The target is the addiction module toxin RelE from Listeriaceae.

Target sequence: MKYDIELTNLAAKQLKKMDGSVKQMLLKGIKRLAERGDTIGKPLGGELAGCRELKFRADGLRLIYTMDNGKIVITILTIAKREDDVVFQMALNELKKEIAAAWSSSR

Starting antibody Fv, numbered sequentially along each chain: VH: QVQLQESGAGLVKPSETLSLTCGVAGGINDDAYWSWIRQPPGKGLEWIGEIIGSLARLYNPSLKSRVTISVDTSKSQFSLKLSSVTAADTAVYYCARAESYRGSNYVFAYWGQGTLVTVSS VL: DIQMTQSPSILSASVGDRVTITCRASQSISNDLAWYQQKPGKAPTLVIYDANKLASGVPSRFSGTESGTEFTLTISSLQPDDFATYYCQQDIDSPPTFGQGTKLEIK

Structure prediction before any mutation:
């Protein structure tokens, strides 16, 4: 595996609610992120610049993630349906939390 | 029929790395959450972190900077490393499997016997 | 983090007594509450899940209730095997957290 995968608290809670074939499909996609996360996700722009998304079209799901190039770590911010751009607002909120946490640890 | 057993050194020097392994009879599957939980002597339980299959990790924010959880599915084992230990890290360490029954909330249904790790200067 | 507060810390009782242990969550956790029993030198074992459902093999003298953020574990007729420390635990939000424990002692 090229990348270590971490989850935010929100993403972990969302994954726990998935069961059966949906969870297996998500875990398979997460394995692909661990191997090729720098190439397979669609880059996002705007306030989510530096983030990427992975699509799971059969279930209407989006997985939004960011990468810490210094640690070779992928952090999955959120996994949710795309409805009304709610998933992108969730990702932005989680990204802000990750940035705030990094700032506090560096002090 | 899942059975878990912790192993590793019971004594670790301050500033060094605590390292434990959990053997899983019955194998490690992708659906379960494989966790480390600790209990200082005479005190309560603290969740350290978990790994889902061999893939995704979630750590207690209070310990995140010092914790690594890993898995070797070919050996049916998952491991804990806790760096830069102090006396405050002395505890009984348990490995556990969290699972859901018929859509229930996740519970720690299977626990190892626990192993005491003492951090002694 | 969601704080789980148990009361009492120590409960002295006799065989045959009806006992109640209380756990209060610092915020709503729905029914995502488990009770564990721990005997000295042993790992915790699950007693109650989903606030009020008995785990497999647990005697029917154990029961759980919920009201808002307050949860109870009741043992209707205390047996010698029931003297132990009891912990409540939430997993609605990460990290999962435990109450500080209630030690149930023989009087």
């Amino acid at each position: 595996m090229k990348y270590d995968i971490e989850l935010t608290n929100l993403a972990a809670k969302q994954l726990k609610k998935m069961d059966g074939s949906v969870k297996q499909m998500l875990l398979k996609g997460i394995k692909r992120l661990a191997e090729r996360g720098d190439t397979i996700g669609k880059p996002l722009g705007g306030e989510l610049a530096g983030c990427r998304e992975l699509k799971f079209r059969a279930d209407g799901l989006r997985l939004i993630y960011t990468m810490d190039n210094g640690k070779i770590v992928i952090t999955i911010l959120t996994i949710a349906k795309r409805e009304d751009d709610v998933v992108f607002q969730m990702a932005l909120n989680e990204l802000k939390k990750e940035i705030a946490a990094a700032w506090s640890s560096s002090r | 029929q899942v059975q878990l057993q912790e192993s590793g050194a019971g004594l670790v020097k301050p500033s060094e790395t605590l390292s434990l392994t959990c053997g899983v009879a019955g194998g490690i599957n992708d659906d379960a959450y494989w966790s480390w939980i600790r209990q200082p002597p005479g005190k309560g339980l603290e969740w350290i972190g978990e790994i889902i299959g061999s893939l995704a990790r979630l750590y207690n924010p209070s310990l995140k900077s010092r914790v690594t959880i890993s898995v070797d599915t070919s050996k049916s084992q998952f491991s804990l490393k806790l760096s830069s230990v102090t006396a405050a890290d002395t505890a009984v360490y348990y490995c556990a499997r969290a699972e859901s029954y018929r859509g229930s909330n996740y519970v720690f249904a299977y626990w190892g016997q626990g192993t005491l790790v003492t951090v002694s200067s | 983090d969601i704080q789980m507060t148990q009361s009492p810390s120590i409960l002295s009782a006799s065989v045959g007594d009806r006992v109640t242990i209380t756990c209060r969550a610092s915020q709503s956790i729905s029914n995502d509450l488990a009770w564990y029993q721990q005997k000295p030198g042993k790992a915790p074992t699950l007693v109650i899940y989903d606030a009020n459902k008995l785990a497999s093999g647990v005697p029917s003298r154990f029961s759980g209730t919920e009201s808002g953020t307050e949860f109870t574990l009741t043992i209707s007729s205390l047996q010698p095997d029931d003297f132990a420390t009891y912990y409540c635990q939430q997993d609605i939000d990460s990290p999962p957290t435990f109450g500080q424990g209630t030690k149930l002692e023989i009087k």

All structures and binding changes described here were predicted by computer, and none was measured at the bench.

VH I52E was predicted to weaken binding sharply. The original isoleucine had only grazed the target's Leu7, Leu15 and Leu27, and with glutamate the complex could not be placed reliably. A plausible reason is that a charge among leucines gives up water without finding a partner.

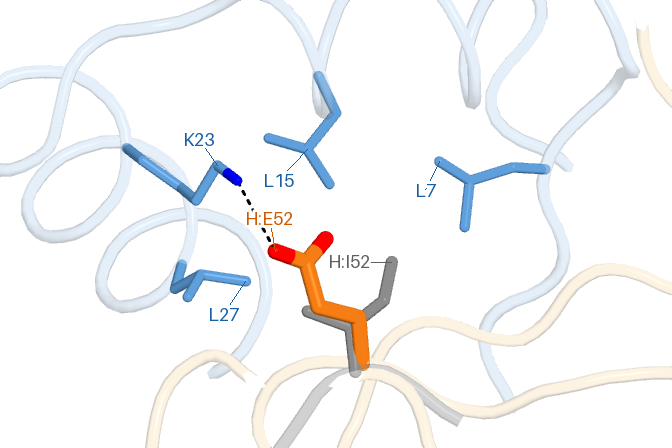
VH I52E, with the old side chain in gray, the new one in orange, and target Leu7, Leu15, Lys23 and Leu27 in blue. Throughout, dashed lines are the polar contacts of just the one model drawn; the description keeps to bonds found in a majority of the models.

The variant VH Y33R/VL D91M scored far below the starting design. VH Tyr33 had rested against target Lys16, while VL Asp91 formed a salt bridge to the same lysine. No dependable structure emerged, but removing an acid and adding a positive charge probably made this site inhospitable to lysine. The effects of the two swaps could not be separated.

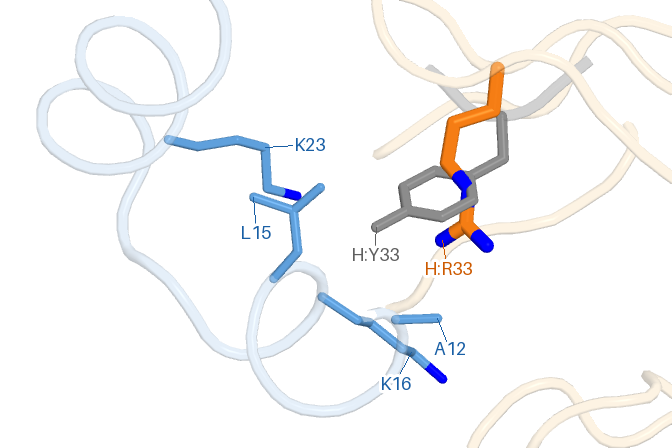
VH Y33R beside target Ala12, Leu15, Lys16 and Lys23.

VH I52D brought a large predicted loss. Aspartate replaced the isoleucine that brushed target Leu7, Leu15 and Leu27, and the binding arrangement again became uncertain. With acids of both lengths faring badly, charge seemed a likelier problem than reach.

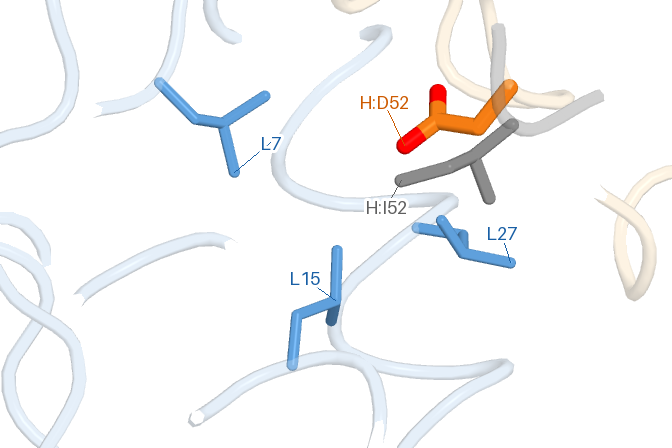
VH I52D with target Leu7, Leu15 and Leu27.

With VH Y33D/L55D, the modelled interaction got much weaker. The swaps removed the ring lying against target Lys16 and the leucine nestled against target Leu27 and Lys31. The new contacts could not be trusted, though a short, charged aspartate would be expected to replace little of either residue's nonpolar surface.

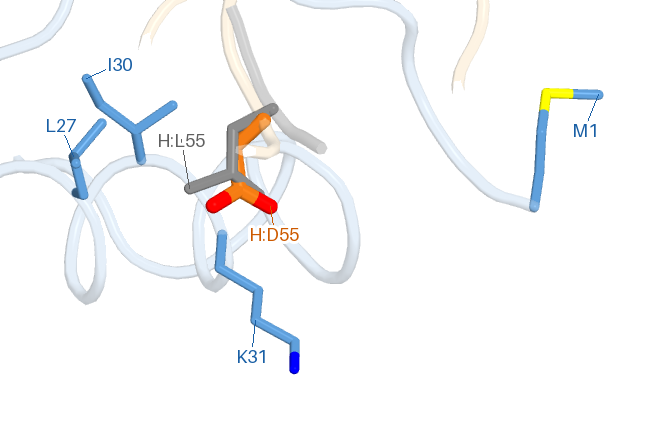
VH L55D near target Met1, Leu27, Ile30 and Lys31.

VH D31N/L55R was predicted to bind far worse, leaving the starting design as the incumbent. VH Asp31 had made no consistent contact, whereas VH Leu55 had leaned on target Leu27 and Lys31. An arginine next to that lysine was the natural suspect, but with paired swaps and no reliable structure, this remained an inference.

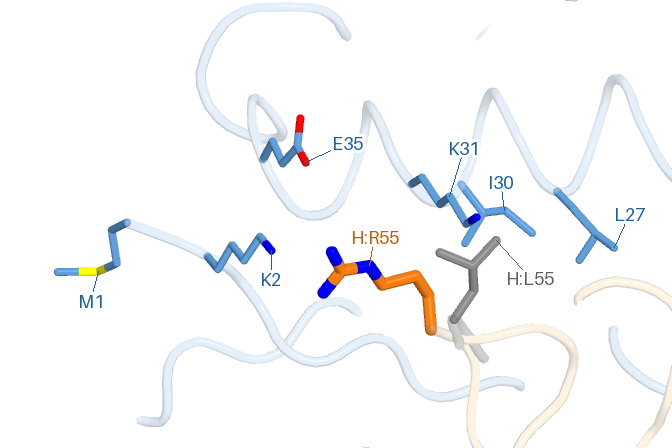
VH L55R with target Met1, Lys2, Leu27, Ile30, Lys31 and Glu35.

VH Y106F left predicted binding essentially unchanged and was not kept. In CDR-H3, phenylalanine preserved the packing against target Lys16 but lost tyrosine's hydrogen bond to target Lys23. Elsewhere, VH Leu58 picked up contact with target Asn9. The hydroxyl appeared to be dispensable.

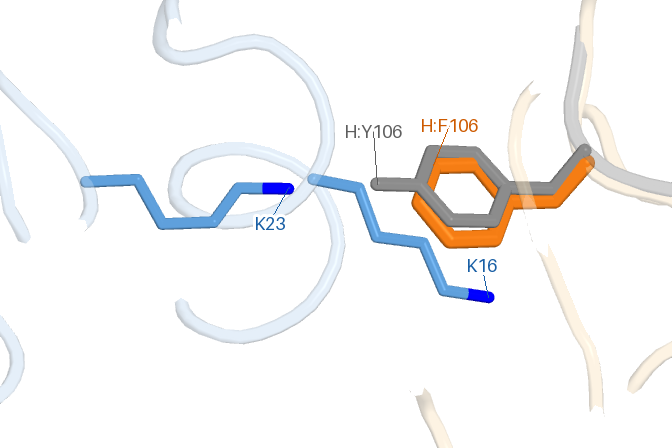
VH Y106F alongside target Lys16 and Lys23.

VH R57K/VL I92W was predicted to strengthen binding and became the incumbent. In CDR-H2, VH Arg57 had formed backbone-to-backbone hydrogen bonds with Ile5 and Leu7 on a target strand. Lysine kept these and added a salt bridge to target Asp4. In CDR-L3, isoleucine had skimmed target Lys13, and tryptophan lightly touched both Lys13 and Lys17. The salt bridge offered the clearer explanation, although neither swap was tested alone.

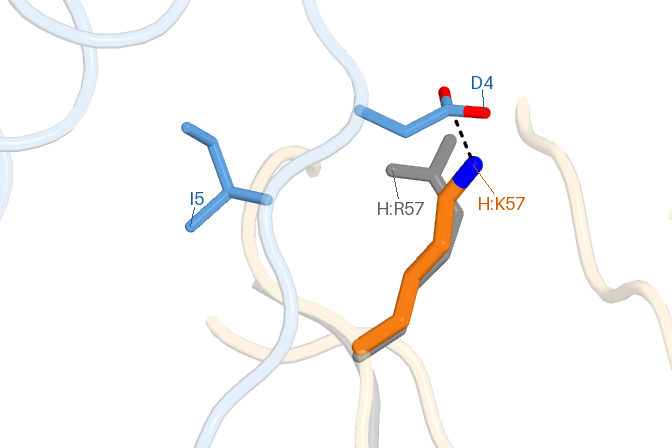
VH R57K next to target Asp4 and Ile5.

VH I28F/L58N produced a large predicted gain, and both swaps were carried forward. VH position 28, in CDR-H1, had no stable target contact before or after. At VH position 58, asparagine retained leucine's packing against target Ala12 and added a hydrogen bond to target Asn9. A smaller, polar residue may have suited this partly polar spot, though an indirect contribution from VH Phe28 could not be excluded.

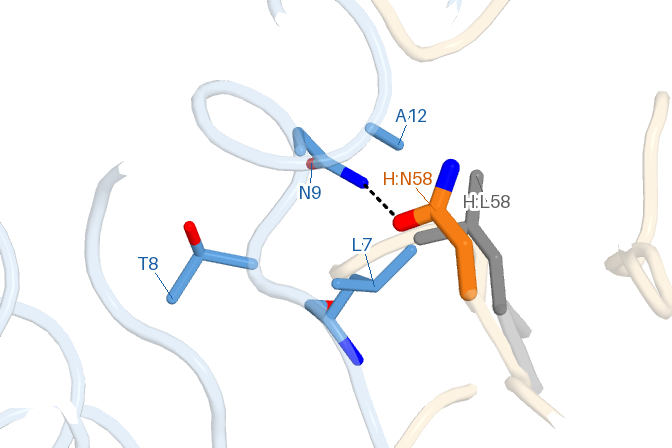
VH L58N with target Leu7, Thr8, Asn9 and Ala12.

VH L55A scored below the new incumbent. Leucine had by then settled against target Met1, Ile30 and Lys31, whereas alanine only just reached target Ile5. VH Tyr59 also lost its packing against target Glu6. Fresh contacts, from VH Ile52 to target Leu15 and from VL Asp91 to target Lys16, evidently did not compensate. Since alanine adds no charge, the result suggested that hydrophobic bulk itself mattered here.

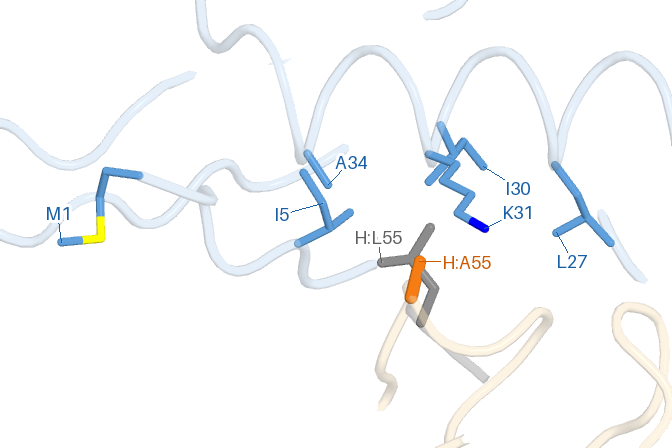
VH L55A among target Met1, Ile5, Leu27, Ile30, Lys31 and Ala34.

The modelled interaction got weaker with VH K57M/VL D91Q. Methionine maintained the backbone bonds to target Ile5 and Leu7 but gave up the salt bridge to Asp4. Glutamine turned the salt bridge with target Lys16 into a hydrogen bond, and VL Asp93 gained contact with target Lys13. Each swap removed a charge pair, so either or both could have caused the loss.

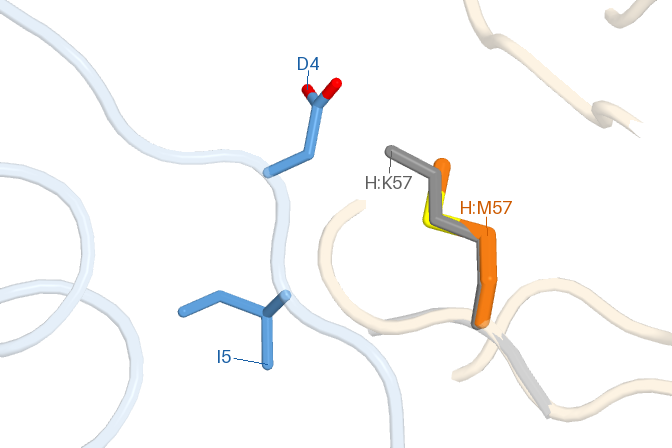
VH K57M beside target Asp4 and Ile5.

VH Y33F/K57S was predicted to bind much worse. Phenylalanine still lay against target Lys16 and also reached Leu15. Serine kept the backbone pairing and added a hydrogen bond to the backbone of target Ile5, but the salt bridge to Asp4 disappeared. Meanwhile, VH Asp31 gained a backbone hydrogen bond with target Lys23, and VH Ile52 closed in on target Leu27. The missing charge pair or tyrosine hydroxyl may have outweighed these additions, but the contacts did not explain the size of the drop.

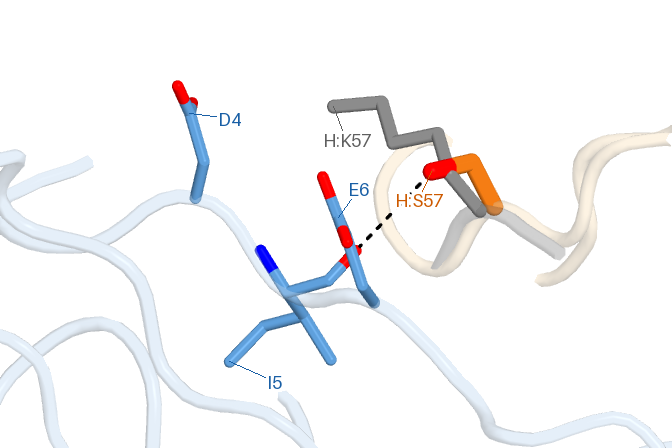
VH K57S with target Asp4, Ile5 and Glu6.

VH N58T scored above the incumbent and replaced it. Threonine traded asparagine's hydrogen bond with target Asn9 for packing against that residue, while staying in contact with Ala12. Further off, VH Ile52 settled onto target Leu27, VL Asp91 added packing against target Lys16, and VL Trp92 gained a backbone hydrogen bond with target Lys17. Asparagine's hydrogen bond was therefore not essential. The progression from leucine to asparagine to threonine suggested that a compact, polar side chain let the surrounding interface seat better.

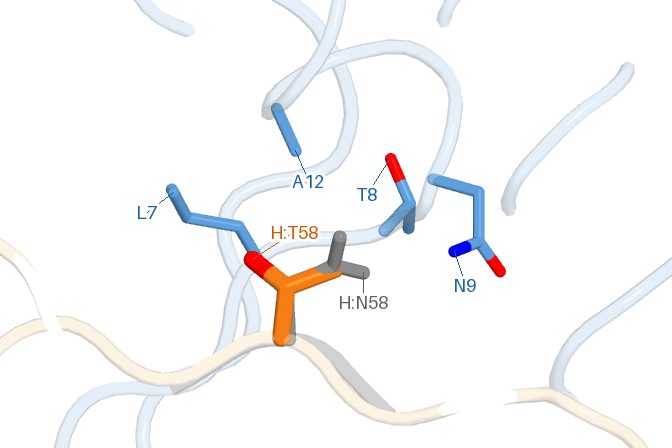
VH N58T near target Leu7, Thr8, Asn9 and Ala12.

VL D91E scored about level with the incumbent, so aspartate stayed. Both acids lay against target Lys16 and formed a salt bridge with it. The site seemed to tolerate extra length when the charge was preserved.

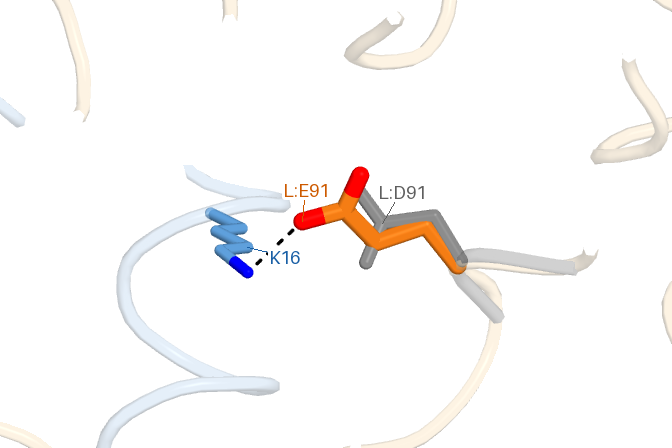
VL D91E and target Lys16.

VH Y59F made no appreciable difference to predicted binding and was not adopted. Either ring rested on target Glu6, and the backbone hydrogen bond with target Asn9 persisted. Neither interaction appeared to need the hydroxyl.

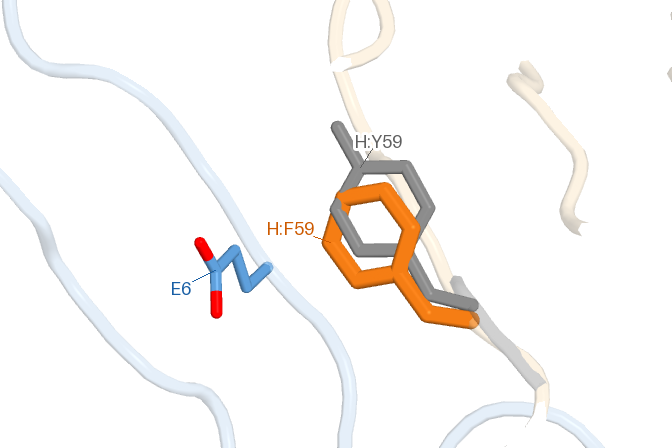
VH Y59F beside target Glu6.

For VH L55I/K57D, the result was a large predicted loss. Leucine had fitted against target Met1, Ile5, Ile30 and Lys31, but isoleucine, which branches closer to the backbone, made only glancing contact with Ile5, Leu27, Ile30 and Ala34. Aspartate lost the salt bridge to target Asp4 and the backbone bond to Ile5, retaining the one to Leu7. Repulsion from Asp4 and looser packing may both have contributed.

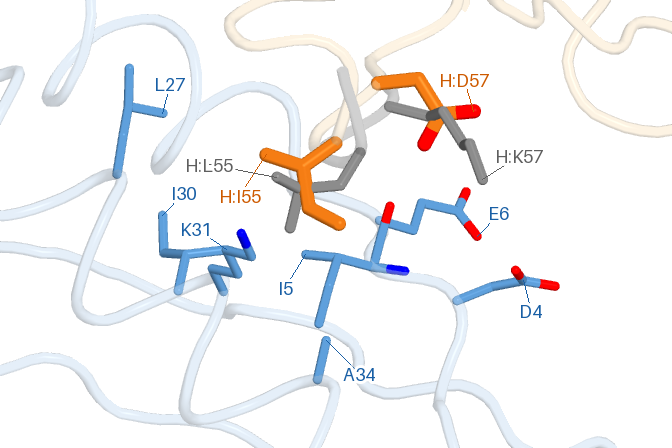
VH L55I/K57D with target Asp4, Ile5, Glu6, Leu27, Ile30, Lys31 and Ala34.

The best design overall carried VH I28F/R57K/L58T and VL I92W. It was predicted to bind far better than the starting design, and its interface was modelled with confidence.

Final sequence: VH: QVQLQESGAGLVKPSETLSLTCGVAGGFNDDAYWSWIRQPPGKGLEWIGEIIGSLAKTYNPSLKSRVTISVDTSKSQFSLKLSSVTAADTAVYYCARAESYRGSNYVFAYWGQGTLVTVSS VL: DIQMTQSPSILSASVGDRVTITCRASQSISNDLAWYQQKPGKAPTLVIYDANKLASGVPSRFSGTESGTEFTLTISSLQPDDFATYYCQQDWDSPPTFGQGTKLEIK

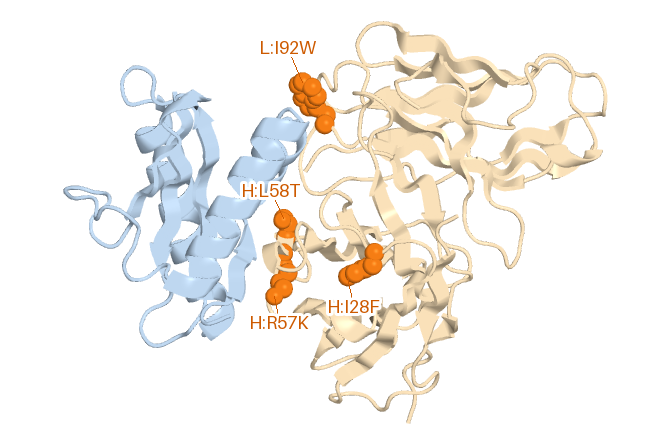
The whole final complex, with the target in pale blue, the binder in pale orange, and side chains that differ from the start as orange spheres.

Taken together, the predictions favored a binder whose CDR-H2 paired with the target backbone at Ile5 and Leu7. Along that loop, they preferred lysine at VH 57 to meet target Asp4, a compact threonine at VH 58 against target Asn9 and Ala12, and hydrophobic side chains at VH 52 and 55, with leucine the best of those tried at 55. They also favored surrounding target Lys16 with acids and rings: VH Glu50, which was never varied, either acid at VL 91, and aromatics at VH 33 and 106. The hydroxyls at VH 59 and 106 looked optional, while VH Phe28 and VL Trp92 arrived with other swaps and their own value remained unresolved.

The clearest things to avoid were an acid at VH 52 and a side chain as small as alanine at VH 55. Paired swaps also argued, less directly, against charges at VH 33 or 55, a neutral residue at VL 91, and a neutral or acidic one at VH 57.